# Reading a minibinder's interface with a helix-turn-helix protein

The surface this binder covers is mostly helical, with oily patches of leucine, methionine, proline and valine set among charged and polar side chains. It belongs to a helix-turn-helix protein from Eubacteriales, and our 67-residue minibinder meets it chiefly through its first and third helices.

Target sequence: MERKTLYLTTEKELRTYMHPLRQKILFLLGRNKDGMTAKQLADALGVAPSSAGHHLAELEAAGLAELARTEKIHGFTAKFYRATNVSISLGKLPAEAAGVRRAVLQNHVSENFNRWADTMDSSDRAGVPSSPEIGELLSGTLYLSKQDMAVLNKLRTFCDAHAQPTEGTAPYEFTLFYARTGDEE

Starting binder: MSTKEFLLRQLKEYKTDALRDTGFKSLEELQAAYEAGVSELARLYFNPIQILAAFIGDPEAFERFLQ

This is the structural model for those sequences.
Amino acid sequence: MERKTLYLTTEKELRTYMHPLRQKILFLLGRNKDGMTAKQLADALGVAPSSAGHHLAELEAAGLAELARTEKIHGFTAKFYRATNVSISLGKLPAEAAGVRRAVLQNHVSENFNRWADTMDSSDRAGVPSSPEIGELLSGTLYLSKQDMAVLNKLRTFCDAHAQPTEGTAPYEFTLFYARTGDEE
Amino acid sequence: MSTKEFLLRQLKEYKTDALRDTGFKSLEELQAAYEAGVSELARLYFNPIQILAAFIGDPEAFERFLQ
């Protein structure tokens, strides 16, 4: 099933999305398909419940998180939140926001690279042999026909189909960007 | 709002939230905890702070905005 795209089009939405604690909240919510309460998030993050609650409210207002269910426990109502099942796109920002869009995207890529590098450094310190199952960084130039481009569409479908945890899977952080840099031969 | 103003505003928010959530009294203490590897929360906040500060590339503007 194809995921809906949420377009972030305002500076407020961008600030909400790029905040590091809120990014961690979205990751935690994504891994817990049954949802999480503000208290559970606070405990996982090491912050006060009021801080987790504030960030959840900001995410909910931006459409990035939603109330999944409630549960009554000994007279207390527990609210469980989940990450909205959407793909995030900055593709509809106005032209005058190009500098901000670049900064947000570059920040995202840099954070992913830093986590990848931390993982590689940790594996090296532990004496673990390199392997694709630990992680890779691939870079280069591909020469693709129009028929070959279908592979990239299949990759998108593959990523959407593997966006949720299932039994026997491990989480891999993934970033891909590419651009056509020349004309056909 | 200019890209620099946007980024400085983000840095101020990150500093405020980082100090509140970690309990550190200054960015210097946050950085020390990050460098010592003793706080995941310090790492969560300090990495983005470093990235945005480097992208701004204007240390005087950074100091004025955060003071």

Every structure and outcome here comes from a prediction, with nothing measured at the bench. Each variant makes substitutions in the baseline, the best binder so far, which stays in place until something beats it.

## 1. Positions 3 and 43

Engineered into the baseline, threonine 3 to alanine and arginine 43 to leucine greatly loosen predicted binding. Ala3 still rests on the target's Gly99, but Leu43 gives up arginine's glancing contact with the target's Asp118. The binder's Phe55 also leaves the target's Ala103. These small changes hardly explain so large a drop.

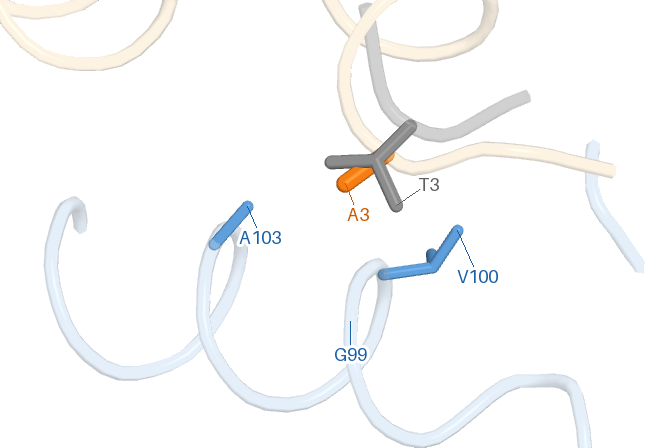
Threonine 3 to alanine near the target's Gly99, Val100 and Ala103, with the old side chain gray, the new one orange and target residues blue. These views use one predicted model apiece and draw its polar contacts as dashes; the text counts only contacts that most of the models share.

## 2. Positions 6 and 43

Against the baseline, phenylalanine 6 to arginine with arginine 43 to lysine is predicted to make a far poorer binder. No reliable pose emerges. In the baseline, Phe6 nestles among the target's Leu14, Met18, Val100 and Val104, flanked by Glu11 and Arg15. A charge probably suits that greasy hollow badly, though Lys43 may contribute.

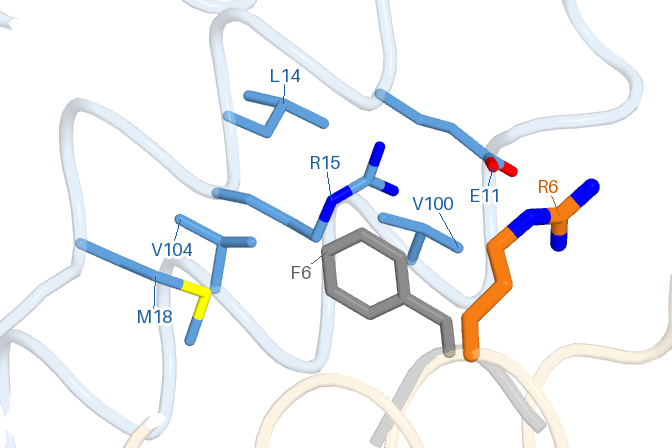
Phenylalanine 6 to arginine, overlaid on the earlier pose, among the target's Leu14, Met18, Val100 and Val104.

## 3. Positions 10, 21 and 45

With glutamine 10 to arginine, aspartate 21 to threonine and tyrosine 45 to phenylalanine in place, modelled binding is much weaker. The binder's placement becomes uncertain. Arg10 would bring positive charge toward the target's Arg15, Thr21 replaces a hydrogen-bond partner of the target's Ser51, and Phe45 lacks tyrosine's hydroxyl. Any of these could matter.

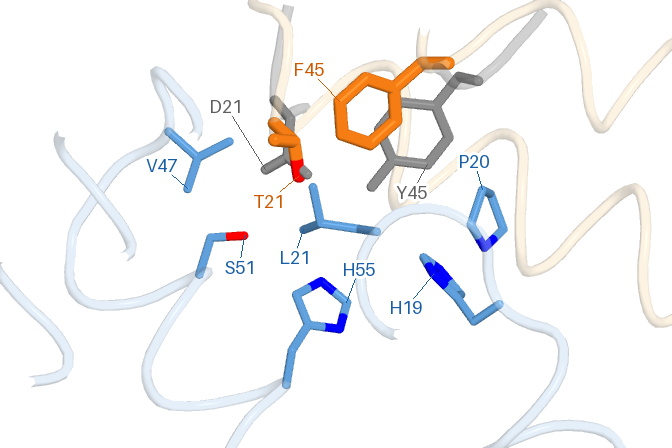
Aspartate 21 to threonine and tyrosine 45 to phenylalanine, overlaid on the earlier pose, near the target's His19, Pro20, Val47 and Ser51.

## 4. Positions 6 and 51

As long as phenylalanine 6 to arginine and isoleucine 51 to threonine are included, the binder is expected to fall far short of the baseline. There is no trustworthy pose. Thr51 shrinks a side chain that leaned on the target's Ser110, but a second collapse with Arg6 points toward the lost aromatic ring.

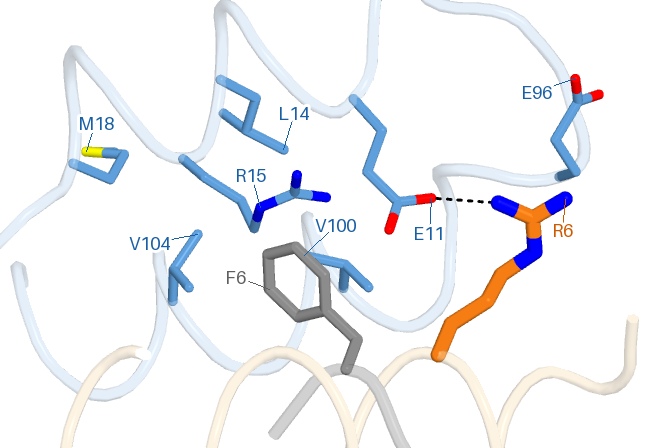
Phenylalanine 6 to arginine beside the target's Glu11, Leu14, Met18 and Val100.

## 5. Positions 9 and 45

After arginine 9 to aspartate and tyrosine 45 to methionine, predicted affinity is much lower. Arg9 sat near the target's Arg15, so reversing its charge looks sensible, yet the complex has no dependable arrangement. Flexible methionine may be a poor stand-in for the ring that covered the target's His19 and Pro20.

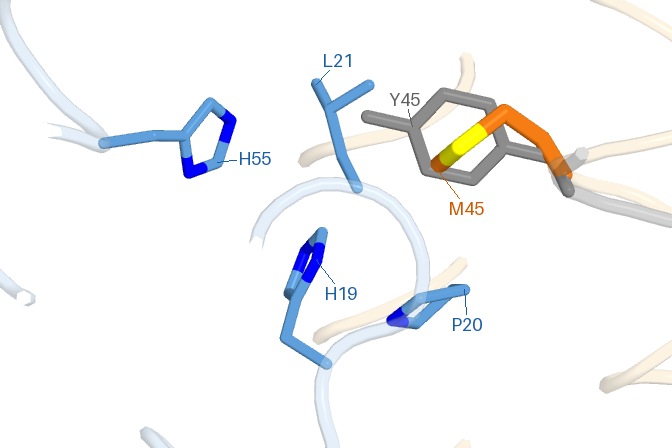
Tyrosine 45 to methionine near the target's His19, Pro20 and Leu21.

## 6. Positions 7 and 9

If leucine 7 to asparagine and arginine 9 to aspartate are made, the binder is predicted to bind far worse. It finds no convincing position. Leu7 offered a nonpolar surface to the target's Ala103, which asparagine cannot match. Both new residues are also weaker helix formers and might unsettle the first helix.

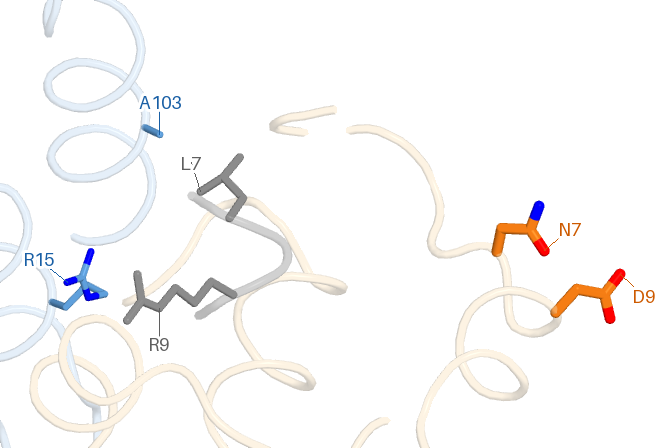
Leucine 7 to asparagine and arginine 9 to aspartate, overlaid on the earlier pose, near the target's Arg15 and Ala103.

## 7. Positions 21, 22 and 48

Introducing aspartate 21 to glutamate, threonine 22 to serine and proline 48 to tyrosine sharply loosens modelled binding. The pose is unresolved. The binder's Thr22 had no lasting contact, so suspicion falls on the others. Glutamate may overreach the target's Ser51, and tyrosine is bulky for proline's spot against the target's Pro20 and Glu111.

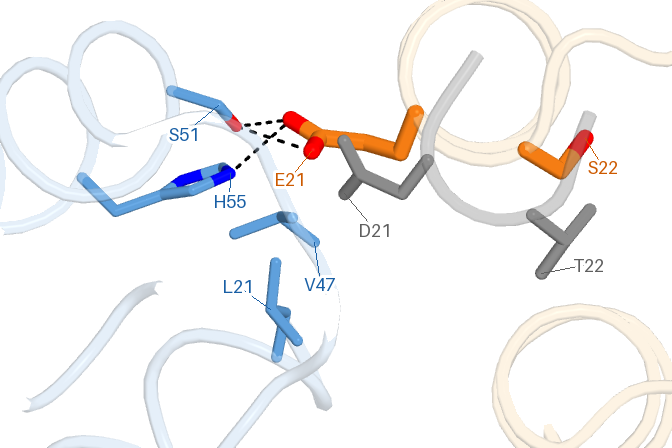
Aspartate 21 to glutamate and threonine 22 to serine near the target's Val47, Ser51 and His55.

## 8. Positions 3 and 55

Against the baseline, threonine 3 to glutamate with phenylalanine 55 to glutamate is predicted to make a poorer binder. Glu3 hydrogen-bonds to the backbone of the target's Gly99, and Glu55 forms a salt bridge with its Arg102. But the binder shifts, drawing Phe6 off the target's Arg15 and Met18 toward Glu96 and Ala97. The new polar contacts may not repay that displacement.

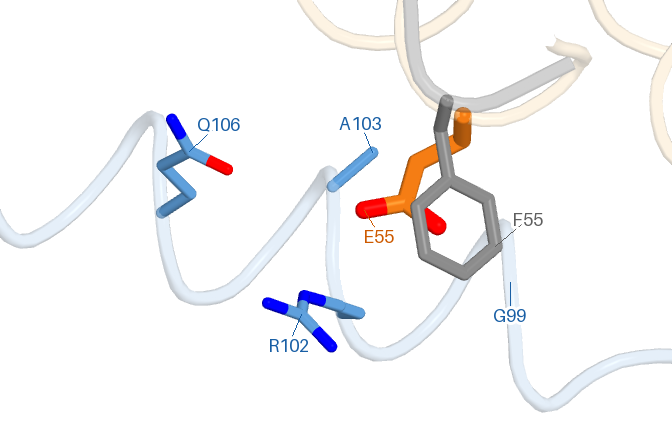
Phenylalanine 55 to glutamate near the target's Arg102, Ala103 and Gln106, with the old binder overlaid on the new pose.

## 9. Positions 1, 9 and 43

With methionine 1 to alanine, arginine 9 to lysine and arginine 43 to tyrosine in place, computed binding is far weaker. No pose can be trusted. Alanine trims the side chain that touched the target's Glu11, Lys9 keeps its charge, and Tyr43 removes one near the target's Asp118. The old contacts reveal no clear culprit.

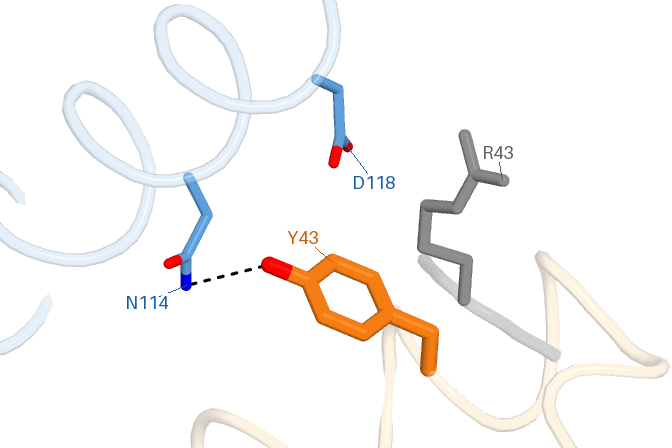
Arginine 43 to tyrosine near the target's Asn114 and Asp118.

## 10. Positions 6 and 14

Carrying phenylalanine 6 to lysine and tyrosine 14 to histidine, the binder is expected to trail the baseline badly. Its position is again undefined. Lysine puts charge where a ring filled the oily hollow, while histidine may be too short to keep tyrosine's hydrogen bond to the backbone of the target's Met18.

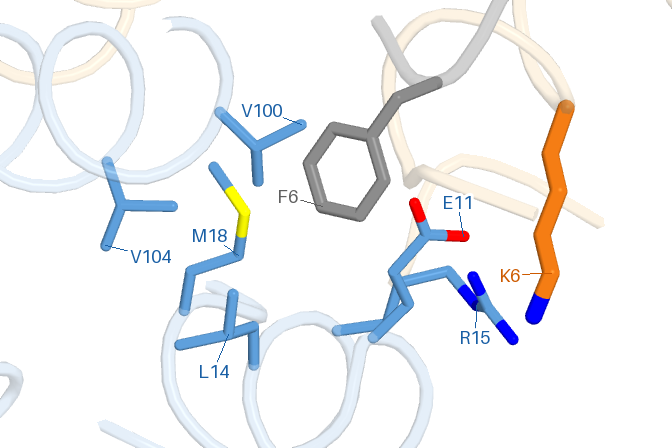
Phenylalanine 6 to lysine, overlaid on the earlier pose, among the target's Leu14, Met18, Val100 and Val104.

## 11. Positions 10 and 55

After glutamine 10 to isoleucine and phenylalanine 55 to glutamine, predicted affinity is higher. Ile10 lies against the target's Arg15 and Met18, as glutamine did. Gln55 trades the ring's packing on the target's Ala103 and Gln106 for a hydrogen bond to the Ala103 backbone. A neutral amide may suit this partly polar edge, though either substitution could be responsible. Both enter the baseline.

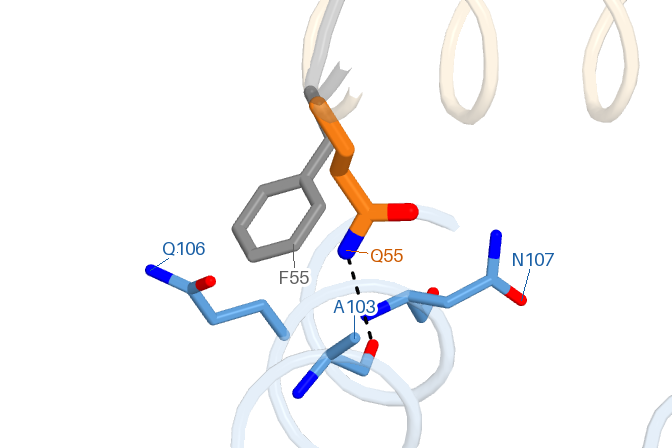
Phenylalanine 55 to glutamine beside the target's Ala103, Gln106 and Asn107.

## 12. Positions 1, 14 and 47

If methionine 1 to phenylalanine, tyrosine 14 to tryptophan and asparagine 47 to glutamine are made, the binder is predicted to bind better. Phe1 settles on the target's Ala97 and Val100. Trp14 gives up tyrosine's hydrogen bond but spreads across the target's Met18, His19 and Pro20. Gln47 reaches the target's Asn114, where asparagine had no stable contact. Broader coverage plausibly explains the gain, and all three carry forward.

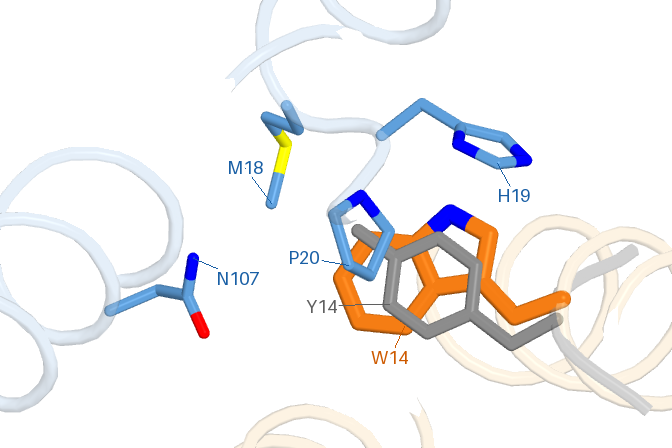
Tyrosine 14 to tryptophan against the target's Met18, His19 and Pro20.

## 13. Positions 6 and 48

Engineered into this baseline, phenylalanine 6 to lysine and proline 48 to tyrosine greatly loosen predicted binding. Lys6 abandons the hollow for the target's Glu96. Tyr48 packs against the target's Met18, Pro20, Val104 and Asn107 and hydrogen-bonds to the Met18 backbone. Those additions apparently cannot make up for the vacated hollow, or bring strain of their own.

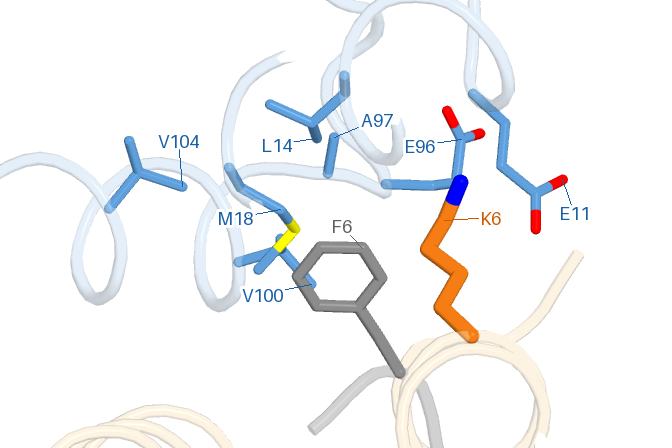
Phenylalanine 6 to lysine near the target's Leu14, Met18, Glu96 and Val100.

## 14. Positions 6 and 47

Against the baseline, phenylalanine 6 to proline with glutamine 47 to methionine is predicted to make a poorer binder. Pro6 keeps the target's Val100 but loses Glu11, Leu14 and Met18, while Met47 moves from the target's Asn114 to Glu111. Proline is nonpolar, but probably too small for the hollow and awkward in a helix.

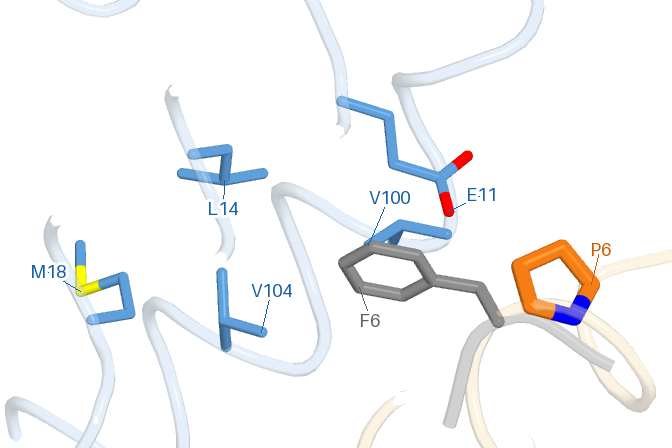
Phenylalanine 6 to proline near the target's Leu14, Met18 and Val100.

## 15. Positions 10 and 52

With isoleucine 10 to glutamine and leucine 52 to valine in place, modelled binding is stronger. The restored Gln10 rests on the target's Arg15 instead of Met18, and Val52, like leucine, only grazes the target. Elsewhere, the binder's Arg43 switches its salt bridge from the target's Asp118 to Glu111, and the binder's Leu7 moves from Ala103 to Val100. A subtle reseating may be the benefit. This becomes the baseline.

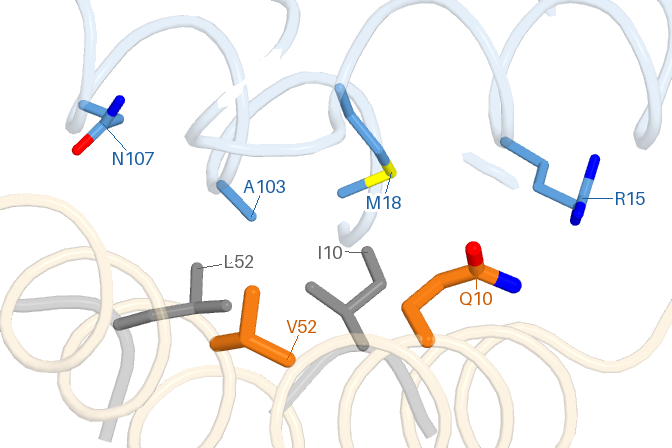
Isoleucine 10 to glutamine and leucine 52 to valine near the target's Arg15, Met18, Ala103 and Asn107.

## 16. Positions 9 and 44

As long as arginine 9 to glutamate and leucine 44 to isoleucine are included, the binder is expected to track the baseline closely. Position 9 swaps a salt bridge with the target's Glu11 for one with Arg15. Ile44 keeps the target's Leu21 and Lys24 and adds Pro20. These look like even trades, and neither is kept.

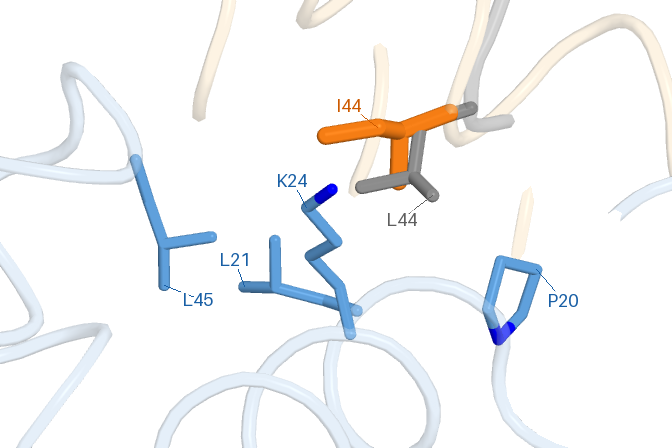
Leucine 44 to isoleucine against the target's Pro20, Leu21 and Lys24.

## 17. Positions 9, 20 and 44

After arginine 9 to glutamine, arginine 20 to glutamine and leucine 44 to phenylalanine, predicted affinity is much lower. Gln9 loses the salt bridge to the target's Glu11, and Gln20 loses faint contacts with its Ser51 and His55. Phe44 still meets the target's Leu21 and Lys24, but the binder adopts a different pose, perhaps because of the larger ring or the missing charges.

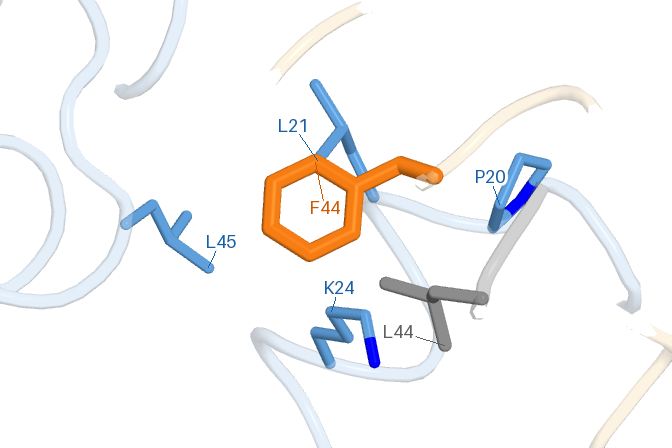
Leucine 44 to phenylalanine near the target's Pro20, Leu21, Lys24 and Leu45.

## 18. Positions 21 and 55

If aspartate 21 to serine and glutamine 55 to tyrosine are made, the binder is predicted to bind far worse. Ser21 only brushes the target's Val47 and Ser51, losing the hydrogen bond. Tyr55 covers the target's Arg102, Ala103 and Gln106, while the binder's Gln47 loses a hydrogen bond to the target's Ser110. Every variant replacing Asp21 has fared badly, making it a likely, though unproven, cause.

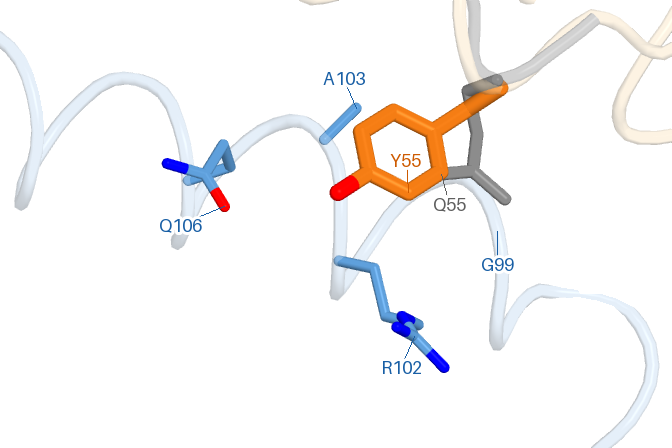
Glutamine 55 to tyrosine beside the target's Gly99, Arg102, Ala103 and Gln106.

## What this target wants

Variant 15 is the best design overall, with a confidently modelled interface and much stronger predicted binding than the start.

Final binder: FSTKEFLLRQLKEWKTDALRDTGFKSLEELQAAYEAGVSELARLYFQPIQIVAAQIGDPEAFERFLQ

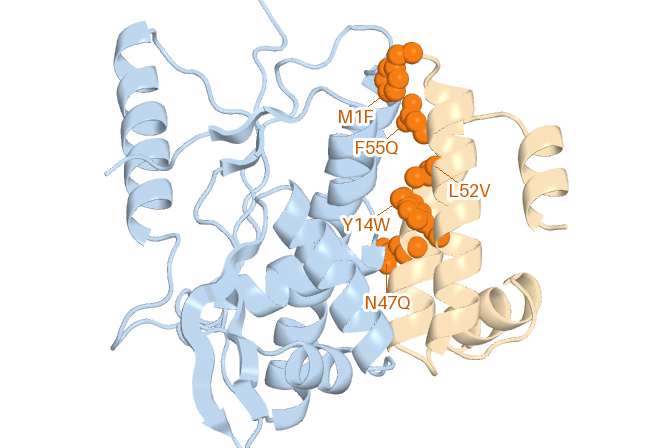
The final complex, with the target pale blue, the binder pale orange and side chains that differ from the start shown as orange spheres.

Five substitutions remain: Phe1, Trp14, Gln47, Val52 and Gln55. None was tested alone, so the credit is shared.

The predictions most consistently favor a large hydrophobic ring at binder position 6, filling the hollow lined by the target's Leu14, Met18 and Val100, with Phe1 and Leu7 packing alongside. They also favor aromatics at positions 14 and 45 over the target's His19 and Pro20, leucine or isoleucine at 44 against its Leu21 and Lys24, and compact proline at 48.

Around that core, the preferred design places polar side chains. The binder's Asp17 and Asp21 hydrogen-bond to the target's His19 and Ser51, Glu13 pairs with its Arg15 and Arg22, and Arg43 pairs with its Glu111. Gln47 hydrogen-bonds to the target's Ser110 and Asn114, and Gln55 lies along its Gly99 and Arg102. At position 9, either arginine or glutamate finds a partner.

The predictions argue against positive charge or proline at position 6 and, more tentatively, against replacing Asp21, Arg43 or Tyr45 or adding bulk at 44 and 48. They favor new polar contacts that leave the hydrophobic core well seated.